Interviewer: A phenylalanine stands out from the last helix of our target, a PLAT domain-containing protein from Cytophagales, and a 94-residue minibinder is modelled against it.

The target sequence: MSKYTIMLQTPRKPKAGTNADVEARILGTHGASAWRVLDLPNVDDREQGSQDYYKLEFDDSFGDITGLELRVKKADEVGPEWLLETAYICRVSSRQLYKLPYNQWINPTSHTNWVFARLTSVQPEVLNESAFAVTNQFLW

The starting binder: QRRERPFDVPANILGVAFRALLQAGGEGAEREVLEEAIERARRRYKTEELKRKAIEQAREAVRAVSRFLAELPPELRRPLRNFFGLRPEPLRRR

Predicted starting complex, target first:
């Protein structure tokens, strides 16, 4: 088990946030992680303009990170649509930081069926040592 | 380099302040960033006590991040802005 932080960035645009149920898994060269619920207690996460940090532990048998998969379903009739700008994954133990741009709407229509979104890590996503140290001091 | 949390403020509050102030690129942006953070706290938290606590954390976060960015080596601004997908800025001498 290794420590990870997944950050989801919702842009500052009207109605970009979501009340939907969201789960995530990390995609790697050798498979995918287990699904994990993304929820912050006592916070209405994934509002417009938010950066939501989810600190999780995964068995990292999936190898090198290649992406992130999200699955989304309605939890409430109001505000299920979500505009996701970018996700980031930090593998805390190895100080590896991955940027996963998306810039797409995710529109769940069902309380029982998931809508899937797959995000791919891009280059360049790695900060130099000094820049990573700055982000690590505040974020991860 | 060791991971360290020099502030008793949640990462989501620090992260929003960090990105917003880095986006603004200079002094004078603190007030606007703080006002937005206060409005966000009012929307995110369910009780008046939690809202008040979040607003105080936002004030602390903006203050702390502003001090830190004032000391940030200039050569790190562009890489950090680029990584977070922030707009390129014109030359800083204006």
């Amino acid at each position: 088990m290794s420590k990870y932080t997944i950050m989801l960035q919702t842009p500052r645009k009207p109605k970009a946030g979501t009340n939907a149920d969201v789960e995530a898994r990390i995609l790697g060269t050798h498979g995918a992680s287990a699904w994990r619920v993304l929820d912050l207690p006592n916070v209405d996460d994934r509002e417009q303009g938010s950066q939501d940090y989810y600190k999780l532990e995964f068995d990292d048998s999936f190898g090198d990170i290649t992406g992130l998969e999200l699955r989304v379903k309605k939890a409430d009739e109001v505000g299920p649509e979500w505009l996701l700008e970018t996700a980031y994954i930090c593998r805390v133990s190895s100080r590896q930081l991955y940027k996963l741009p998306y810039n797409q709407w995710i529109n769940p229509t069902s309380h029982t069926n998931w809508v899937f979104a797959r995000l791919t890590s891009v280059q360049p996503e790695v900060l130099n040592e000094s820049a990573f140290a700055v982000t690590n001091q505040f974020l991860w | 380099q060791r991971r360290e949390r020099p502030f008793d403020v949640p990462a989501n509050i620090l992260g929003v302040a960090f990105r917003a102030l880095l986006q603004a690129g200079g002094e004078g942006a603190e007030r606007e960033v703080l006002e937005e953070a206060i409005e966000r706290a009012r929307r995110r938290y369910k009780t008046e006590e939690l809202k008040r606590k979040a607003i105080e954390q936002a004030r602390e976060a903006v203050r702390a991040v502003s001090r830190f960015l004032a000391e940030l080596p200039p050569e790190l601004r562009r890489p950090l802005r680029n990584f977070f997908g922030l707009r390129p800025e014109p030359l800083r001498r204006r």

What kind of site is this?

Designer: That phenylalanine, the target's Phe138, belongs to a hydrophobic patch with Val134 and Leu139. Neighboring strands supply Tyr53 and Tyr88, and the loops offer Arg12 and several acidic residues. Every structure and binding effect here is computed, not measured.

Interviewer: The starting design is our incumbent, the one to beat. What happens with the binder replacements Glu36Arg + Arg44Asn?

Designer: Both lie in helix 2. Glu36 forms a salt bridge with the target's Arg12, while Arg44 pairs with its Asp52, leans on Val43 and makes a backbone hydrogen bond to Asp44. Computed binding goes down, and the mutant has no reliable pose. Losing either charge pair could be responsible.

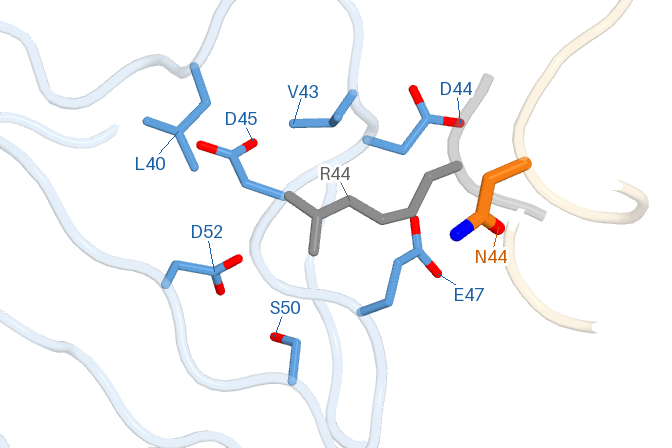
Arg44Asn near the target's Val43, Asp44 and Asp52, with the old side chain gray, the new one orange and target residues blue. Each close-up shows one of several predicted models, with close polar atoms joined by dashes; the text counts only contacts that most of the models share.

Interviewer: And Glu36Leu alone?

Designer: This trades the acid facing the target's Arg12 for a neutral, hydrophobic side chain. The mutant is inferior by the score. Its placement is uncertain, but leucine cannot form the salt bridge, which plausibly matters in this background.

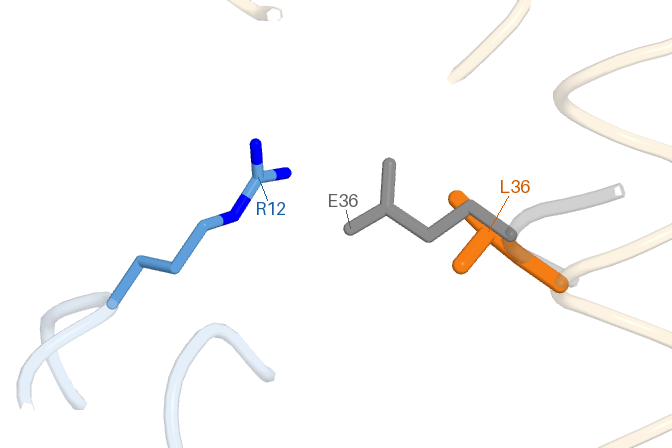
Glu36Leu beside the target's Arg12.

Interviewer: How about Leu14Trp + Glu36Gly + Leu76Gln?

Designer: Besides Glu36, this changes Leu14 in helix 1, which rests on the target's Phe138, and Leu76 in helix 4, which covers its Ser130 and Ala131. Computed binding drops, with no dependable pose. Tryptophan may crowd, glycine may loosen a helix, and glutamine makes a hydrophobic contact polar; their effects cannot be separated.

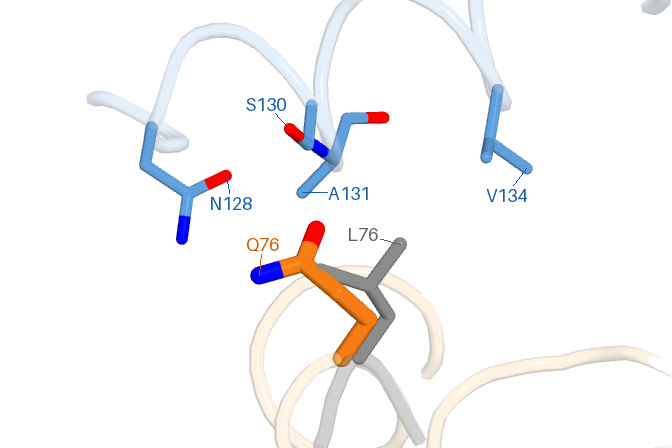
Leu76Gln, overlaid on the incumbent's pose, near the target's Ser130, Ala131 and Val134.

Interviewer: What does Gln1Trp + Phe84Tyr do?

Designer: The terminal Gln1 has no lasting contact, whereas Phe84 in helix 4 nestles against the target's Tyr88, Thr135 and Leu139. By the score, the result is inferior, and the docking is unresolved. Burying tyrosine's hydroxyl could be costly, though the tryptophan may contribute too.

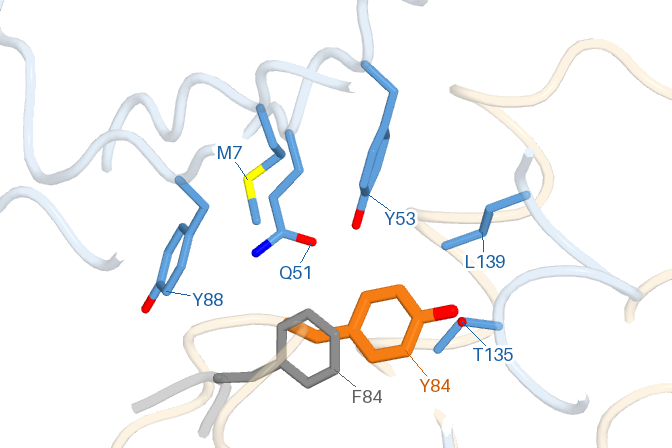
Phe84Tyr among the target's Tyr88, Thr135 and Leu139.

Interviewer: What about Ala11Lys + Glu36Leu?

Designer: Ala11 in helix 1 touches the target's Tyr53, and Glu36 still pairs with its Arg12. Computed binding goes up, making this mutant the incumbent. Lys11 lies along the target's Tyr53 and Leu139 and hydrogen-bonds to the backbone of Trp140, despite approaching the positive Lys55. Leu36 only grazes the target's Arg12 and Gly49. Since Glu36Leu alone was inferior, the gain points to lysine, whose long chain can cover nonpolar surface while its tip reaches a backbone oxygen.

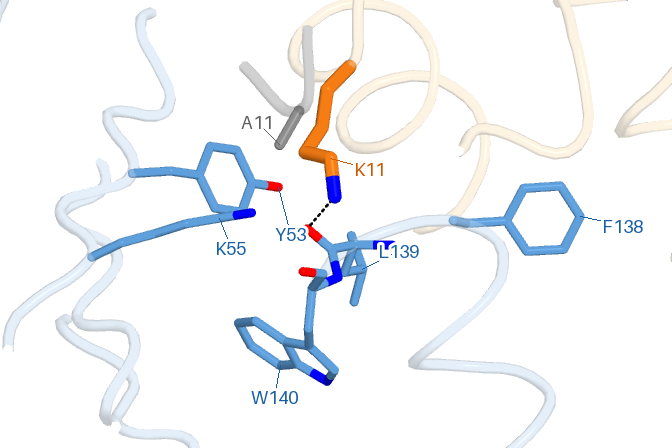
Ala11Lys near the target's Tyr53, Lys55, Leu139 and Trp140.

Interviewer: With those two carried forward, how does Phe83Leu fare?

Designer: Phe83 in helix 4 sits against the target's Tyr88, Leu97, Tyr98, Lys99 and Leu127, with a backbone hydrogen bond to Lys99. Computed binding falls sharply, and no convincing pose emerges. Leucine is hydrophobic too, so I infer that this surface needs the ring's size and flat shape.

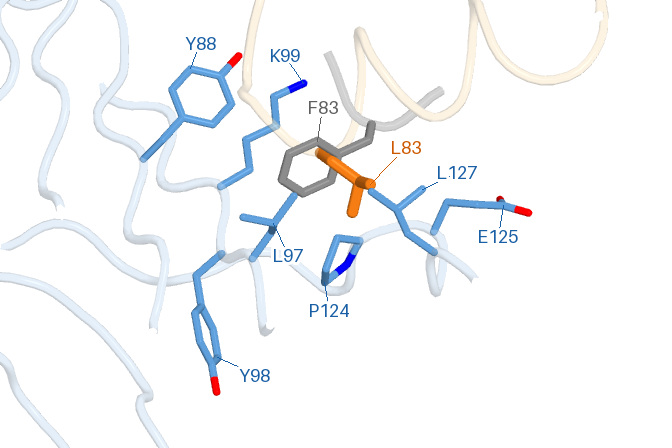
Phe83Leu, overlaid on the incumbent's pose, beside the target's Tyr88, Leu97, Lys99 and Leu127.

Interviewer: And Leu72Phe + Leu76Pro?

Designer: Leu72, in a loop, brushes the target's Val134, and Leu76 covers its Ser130 and Ala131. This pair is far inferior by the score, with no trustworthy placement. Proline lacks the backbone hydrogen that helices use and may distort helix 4, but the bulkier Phe72 could also interfere.

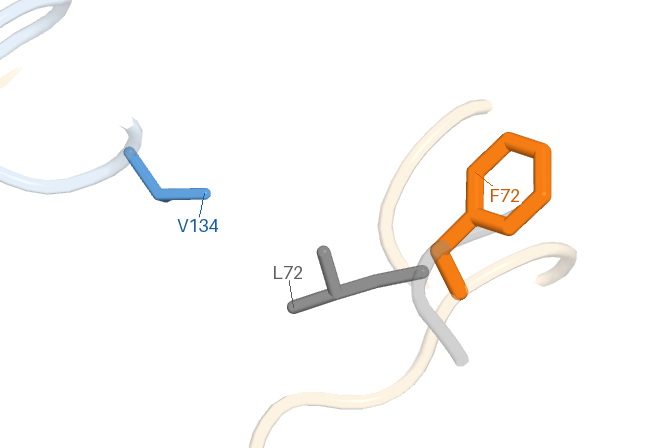
Leu72Phe, overlaid on the incumbent's pose, next to the target's Val134.

Interviewer: What follows from Glu32Arg?

Designer: Glu32 in helix 2 makes only glancing contact with the target's Arg12. Reversing its charge sends computed binding steeply down and leaves the pose undetermined. So faint a contact hardly explains that, although repulsion between the arginines is possible.

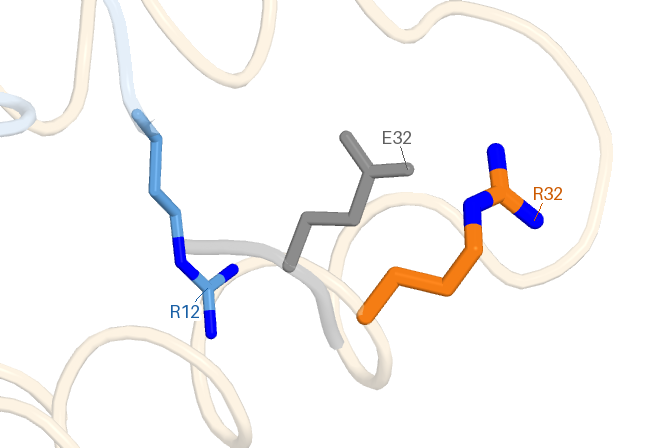
Glu32Arg, overlaid on the incumbent's pose, near the target's Arg12.

Interviewer: How does Asn12Leu compare?

Designer: The binder's Asn12, in helix 1, just skims the target's Gln51 and Tyr53. The score rates the mutant much inferior, and it finds no settled position. Perhaps a small polar side chain suits this spot, but the contacts leave the size of the loss unexplained.

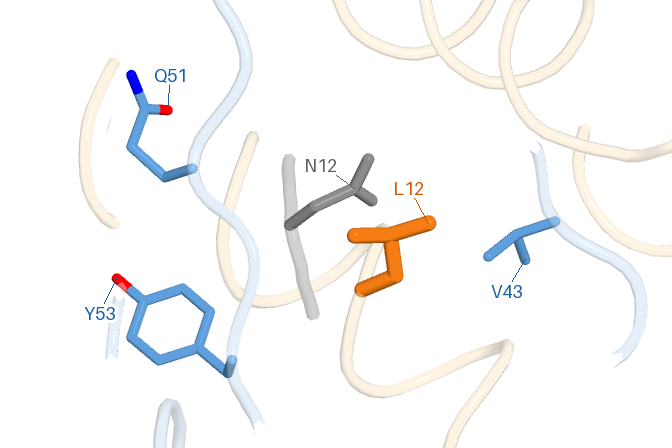
Asn12Leu near the target's Val43, Gln51 and Tyr53.

Interviewer: What about Phe18Ile + Glu32Lys?

Designer: Phe18 in helix 1 presses on the target's Val134, Phe138 and Leu139, while Glu32 lies at the fringe of its Arg12. Computed binding goes down a long way, without a credible pose. Isoleucine may underfill the hydrophobic patch. However, a positive charge at position 32 was already costly alone, so I cannot blame the missing ring specifically.

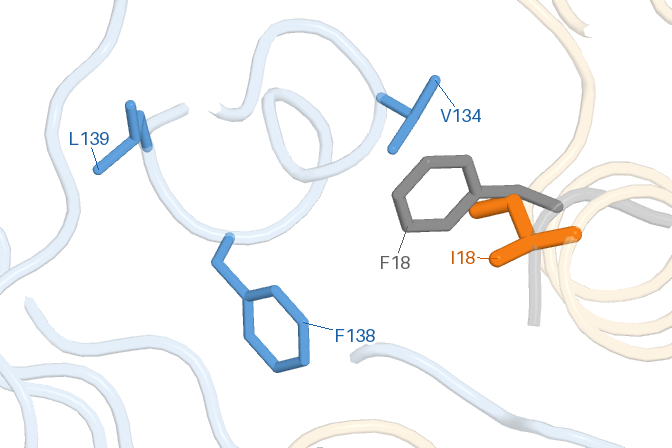
Phe18Ile facing the target's Val134, Phe138 and Leu139.

Interviewer: And Arg40Ile?

Designer: Arg40 in helix 2 has no persistent partner on the target. The mutant is superior by the score and becomes the incumbent. Ile40 settles against the target's Gly49 and Ser50, where minimal side chains probably let a compact hydrophobic group approach the strand closely. Elsewhere, the binder's Gly15 gains a backbone hydrogen bond to the target's Gln51, and the binder's Arg43 lies against the target's Glu47. The binder's Phe7 loses touch with the target's Phe138.

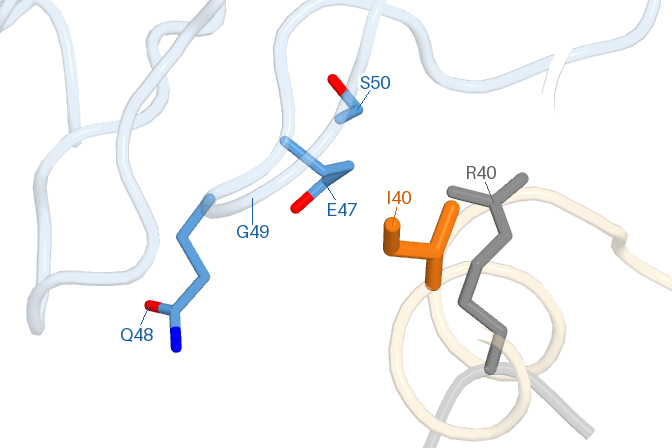
Arg40Ile alongside the target's Glu47, Gln48, Gly49 and Ser50.

Interviewer: With Ile40 in place, what does Phe83Leu do?

Designer: Here the ring contacts the target's Tyr88, Leu97, Lys99, Pro124 and Leu127. Computed binding again plunges, and the pose is unreliable. The added contact on helix 2 apparently cannot make up for a smaller side chain on helix 4.

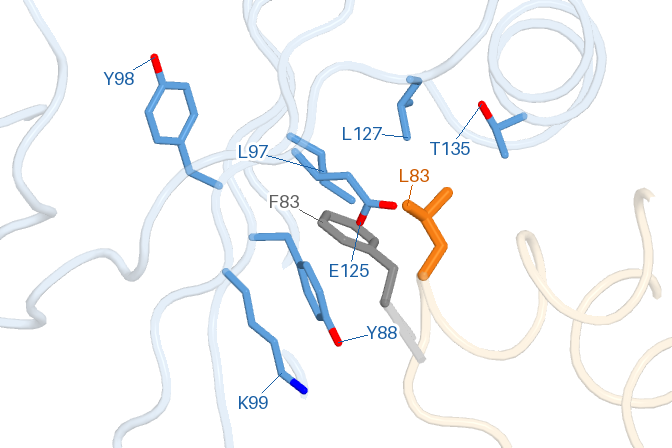
Phe83Leu amid the target's Tyr88, Leu97, Lys99 and Leu127.

Interviewer: Suppose it comes as Phe7Gln + Leu76Ile + Phe83Leu?

Designer: Phe7, in the opening loop, now has no regular contact. Leu76 covers the target's Ser130 and Ala131, and Phe83 holds the same surface as before. By the score, this combination is greatly inferior. Gln7 stays unengaged, and Ile76 touches only the target's Ala131. Leu83 keeps the target's Leu97, reaches Glu125 and makes a backbone hydrogen bond to Tyr88, but loses Lys99, Pro124 and Leu127. That reduced coverage fits the losses from Phe83Leu alone.

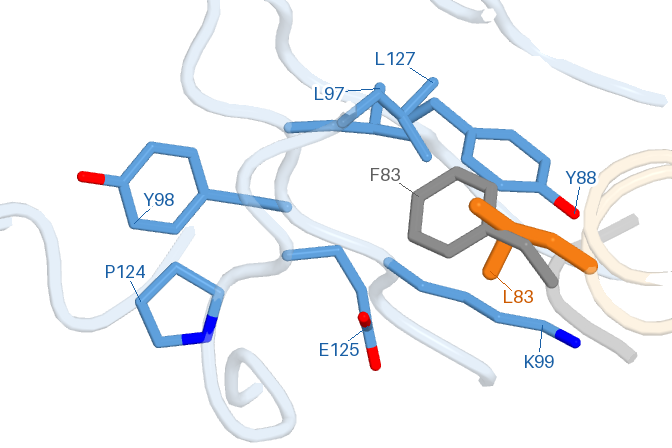
Phe83Leu near the target's Tyr88, Leu97, Lys99 and Glu125.

Interviewer: What happens with Lys11Ala + Leu36Glu + Leu72Asn?

Designer: In the incumbent, Lys11 rests on the target's Trp140 near Lys55, Leu36 lies against its Arg12, and Leu72 grazes its Val134. Computed binding declines heavily. The binder shifts: Ala11 touches the target's Tyr53, but Glu36 does not recover its salt bridge and Asn72 finds no steady partner. The binder's Gly15 and Val16 let go of the target's Gln51, and Phe18 leaves the target's Val134. Removing lysine may unseat helix 1, though any of the three replacements could contribute.

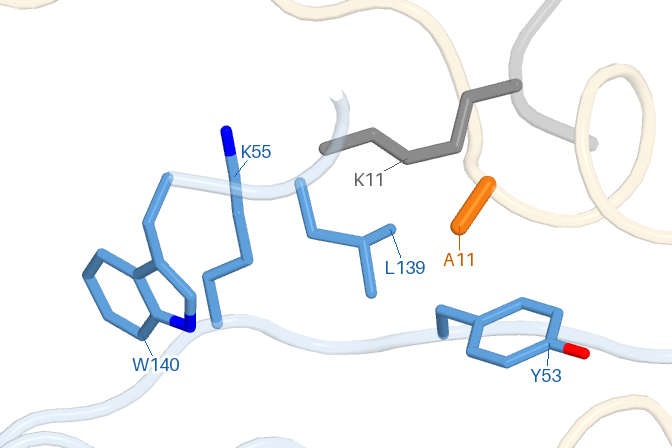
Lys11Ala near the target's Tyr53, Lys55, Leu139 and Trp140.

Interviewer: And Phe7Gln + Phe83Leu, leaving Leu76 alone?

Designer: That replaces one ring with no steady contact and another spread across the target's Tyr88, Leu97 and their neighbors. The mutant is inferior by a wide margin in the score, with no clear docking. Leu83 is the likely cause, since it produces a large loss by itself.

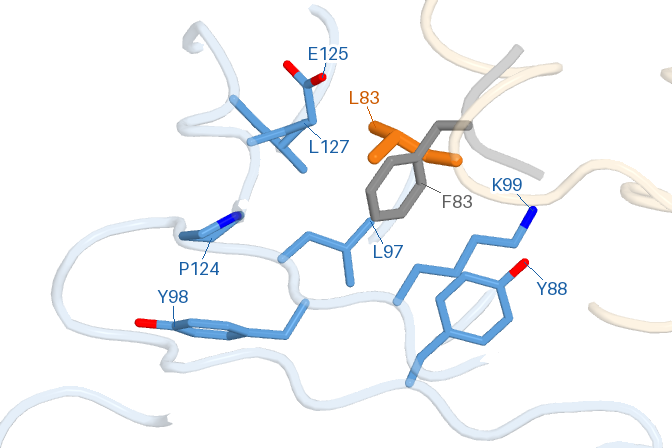
Phe83Leu beside the target's Tyr88, Leu97, Pro124 and Leu127.

Interviewer: How about Phe7Met + Arg19Ser + Arg43Lys?

Designer: Phe7 is unengaged. Arg19 in helix 1 forms a salt bridge with the target's Glu85, hydrogen-bonds to Gln9 and touches Gln51. Arg43 in helix 2 runs along the target's Glu47 and Gln48. There is a large drop in computed binding, and the placement is doubtful. Serine has neither arginine's reach nor its charge, so I suspect Arg19Ser, though nothing isolates it.

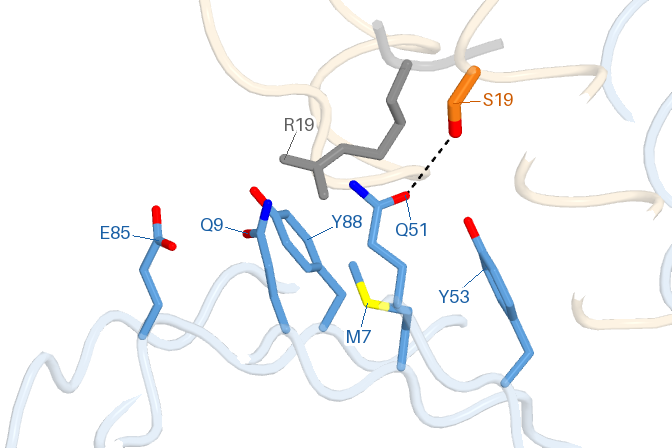
Arg19Ser near the target's Gln9, Gln51 and Glu85.

Interviewer: What comes of Val16Ser + Leu80Asn + Phe83Trp?

Designer: Val16 in helix 1 touches the target's Gln51. In helix 4, Leu80 meets the target's Leu127, Ala131 and Val134, and Phe83 lies on its Tyr88 and Leu97. The score finds this mutant far inferior, and no firm pose appears. Two nonpolar contacts turn polar while the ring grows, so this cannot tell us whether tryptophan alone would fit.

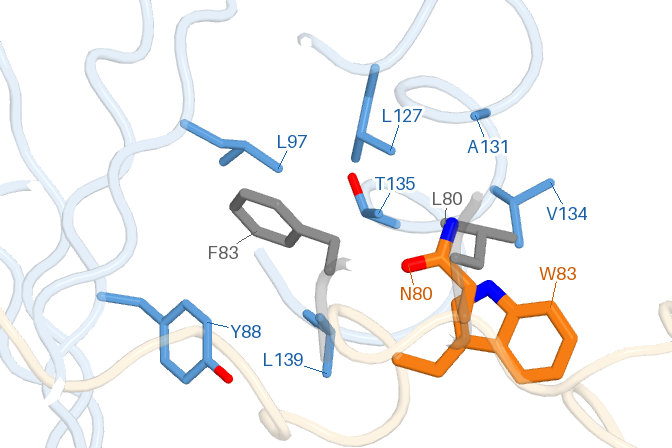
Phe83Trp and Leu80Asn, overlaid on the incumbent's pose, near the target's Tyr88, Leu97, Ala131 and Val134.

Interviewer: And Phe7Gln + Ala37Leu + Leu76Ile?

Designer: Neither Phe7 nor Ala37, in helix 2, holds a steady contact, while Leu76 covers the target's Ser130 and Ala131. Computed binding rises substantially, and this becomes the incumbent. Ile76 keeps both contacts, and Gln7 and Leu37 stay off the target. Lys11 gains the target's Phe138 and Val16 gains a backbone hydrogen bond to its Gln51, although Arg19 releases the target's Gln9. The replaced residues' contacts do not explain the gain. Leu37 might stabilize the binder's fold, but no replacement can be credited alone.

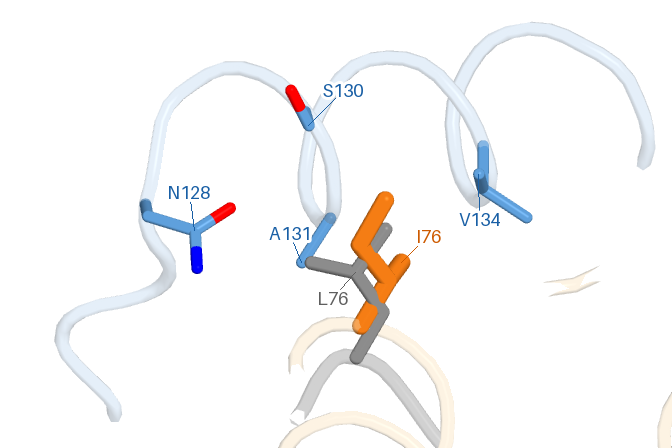
Leu76Ile beside the target's Asn128, Ser130, Ala131 and Val134.

Interviewer: Which design is best overall?

Designer: That one, carrying Phe7Gln + Ala11Lys + Glu36Leu + Ala37Leu + Arg40Ile + Leu76Ile. It is far superior to the start by the score, and its interface is predicted with confidence.

Its sequence: QRRERPQDVPKNILGVAFRALLQAGGEGAEREVLELLIEIARRRYKTEELKRKAIEQAREAVRAVSRFLAELPPEIRRPLRNFFGLRPEPLRRR

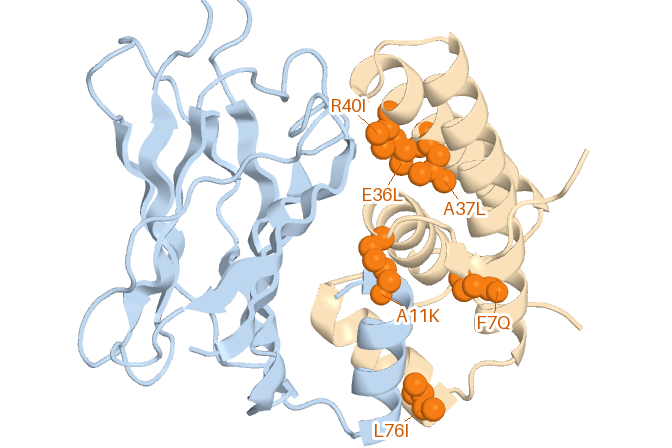
The final complex, with the target pale blue, the binder pale orange and side chains that differ from the start as orange spheres.

Interviewer: So what does this target want from a binder?

Designer: The predictions favor hydrophobic cover for the target's last helix. The binder's Leu14, Phe18, Val65 and Phe68 gather around the target's Phe138, while Ile76 and Leu80 cover its Ala131. Binder positions 83 and 84 present phenylalanines to the target's Tyr88, and the ring at 83 has the strongest support.

They also favor a long, positive side chain at binder position 11: in the final model, lysine spans the target's Tyr53, Phe138 and Leu139 and hydrogen-bonds to the backbone of Asn136 and Gln137. Position 40 suits a compact hydrophobic residue against the target's Gly49 and Ser50. Around these, the model pairs the binder's Arg19, Glu39, Arg44 and Lys46 with the target's Glu85, Arg12, Asp52 and Asp44, respectively.

The predictions argue against leucine at binder positions 83 and 12, and against positive charge at 32. More tentatively, because those replacements came in groups, they discourage proline at 76, serine at 19 and polar residues on the hydrophobic face of helix 4.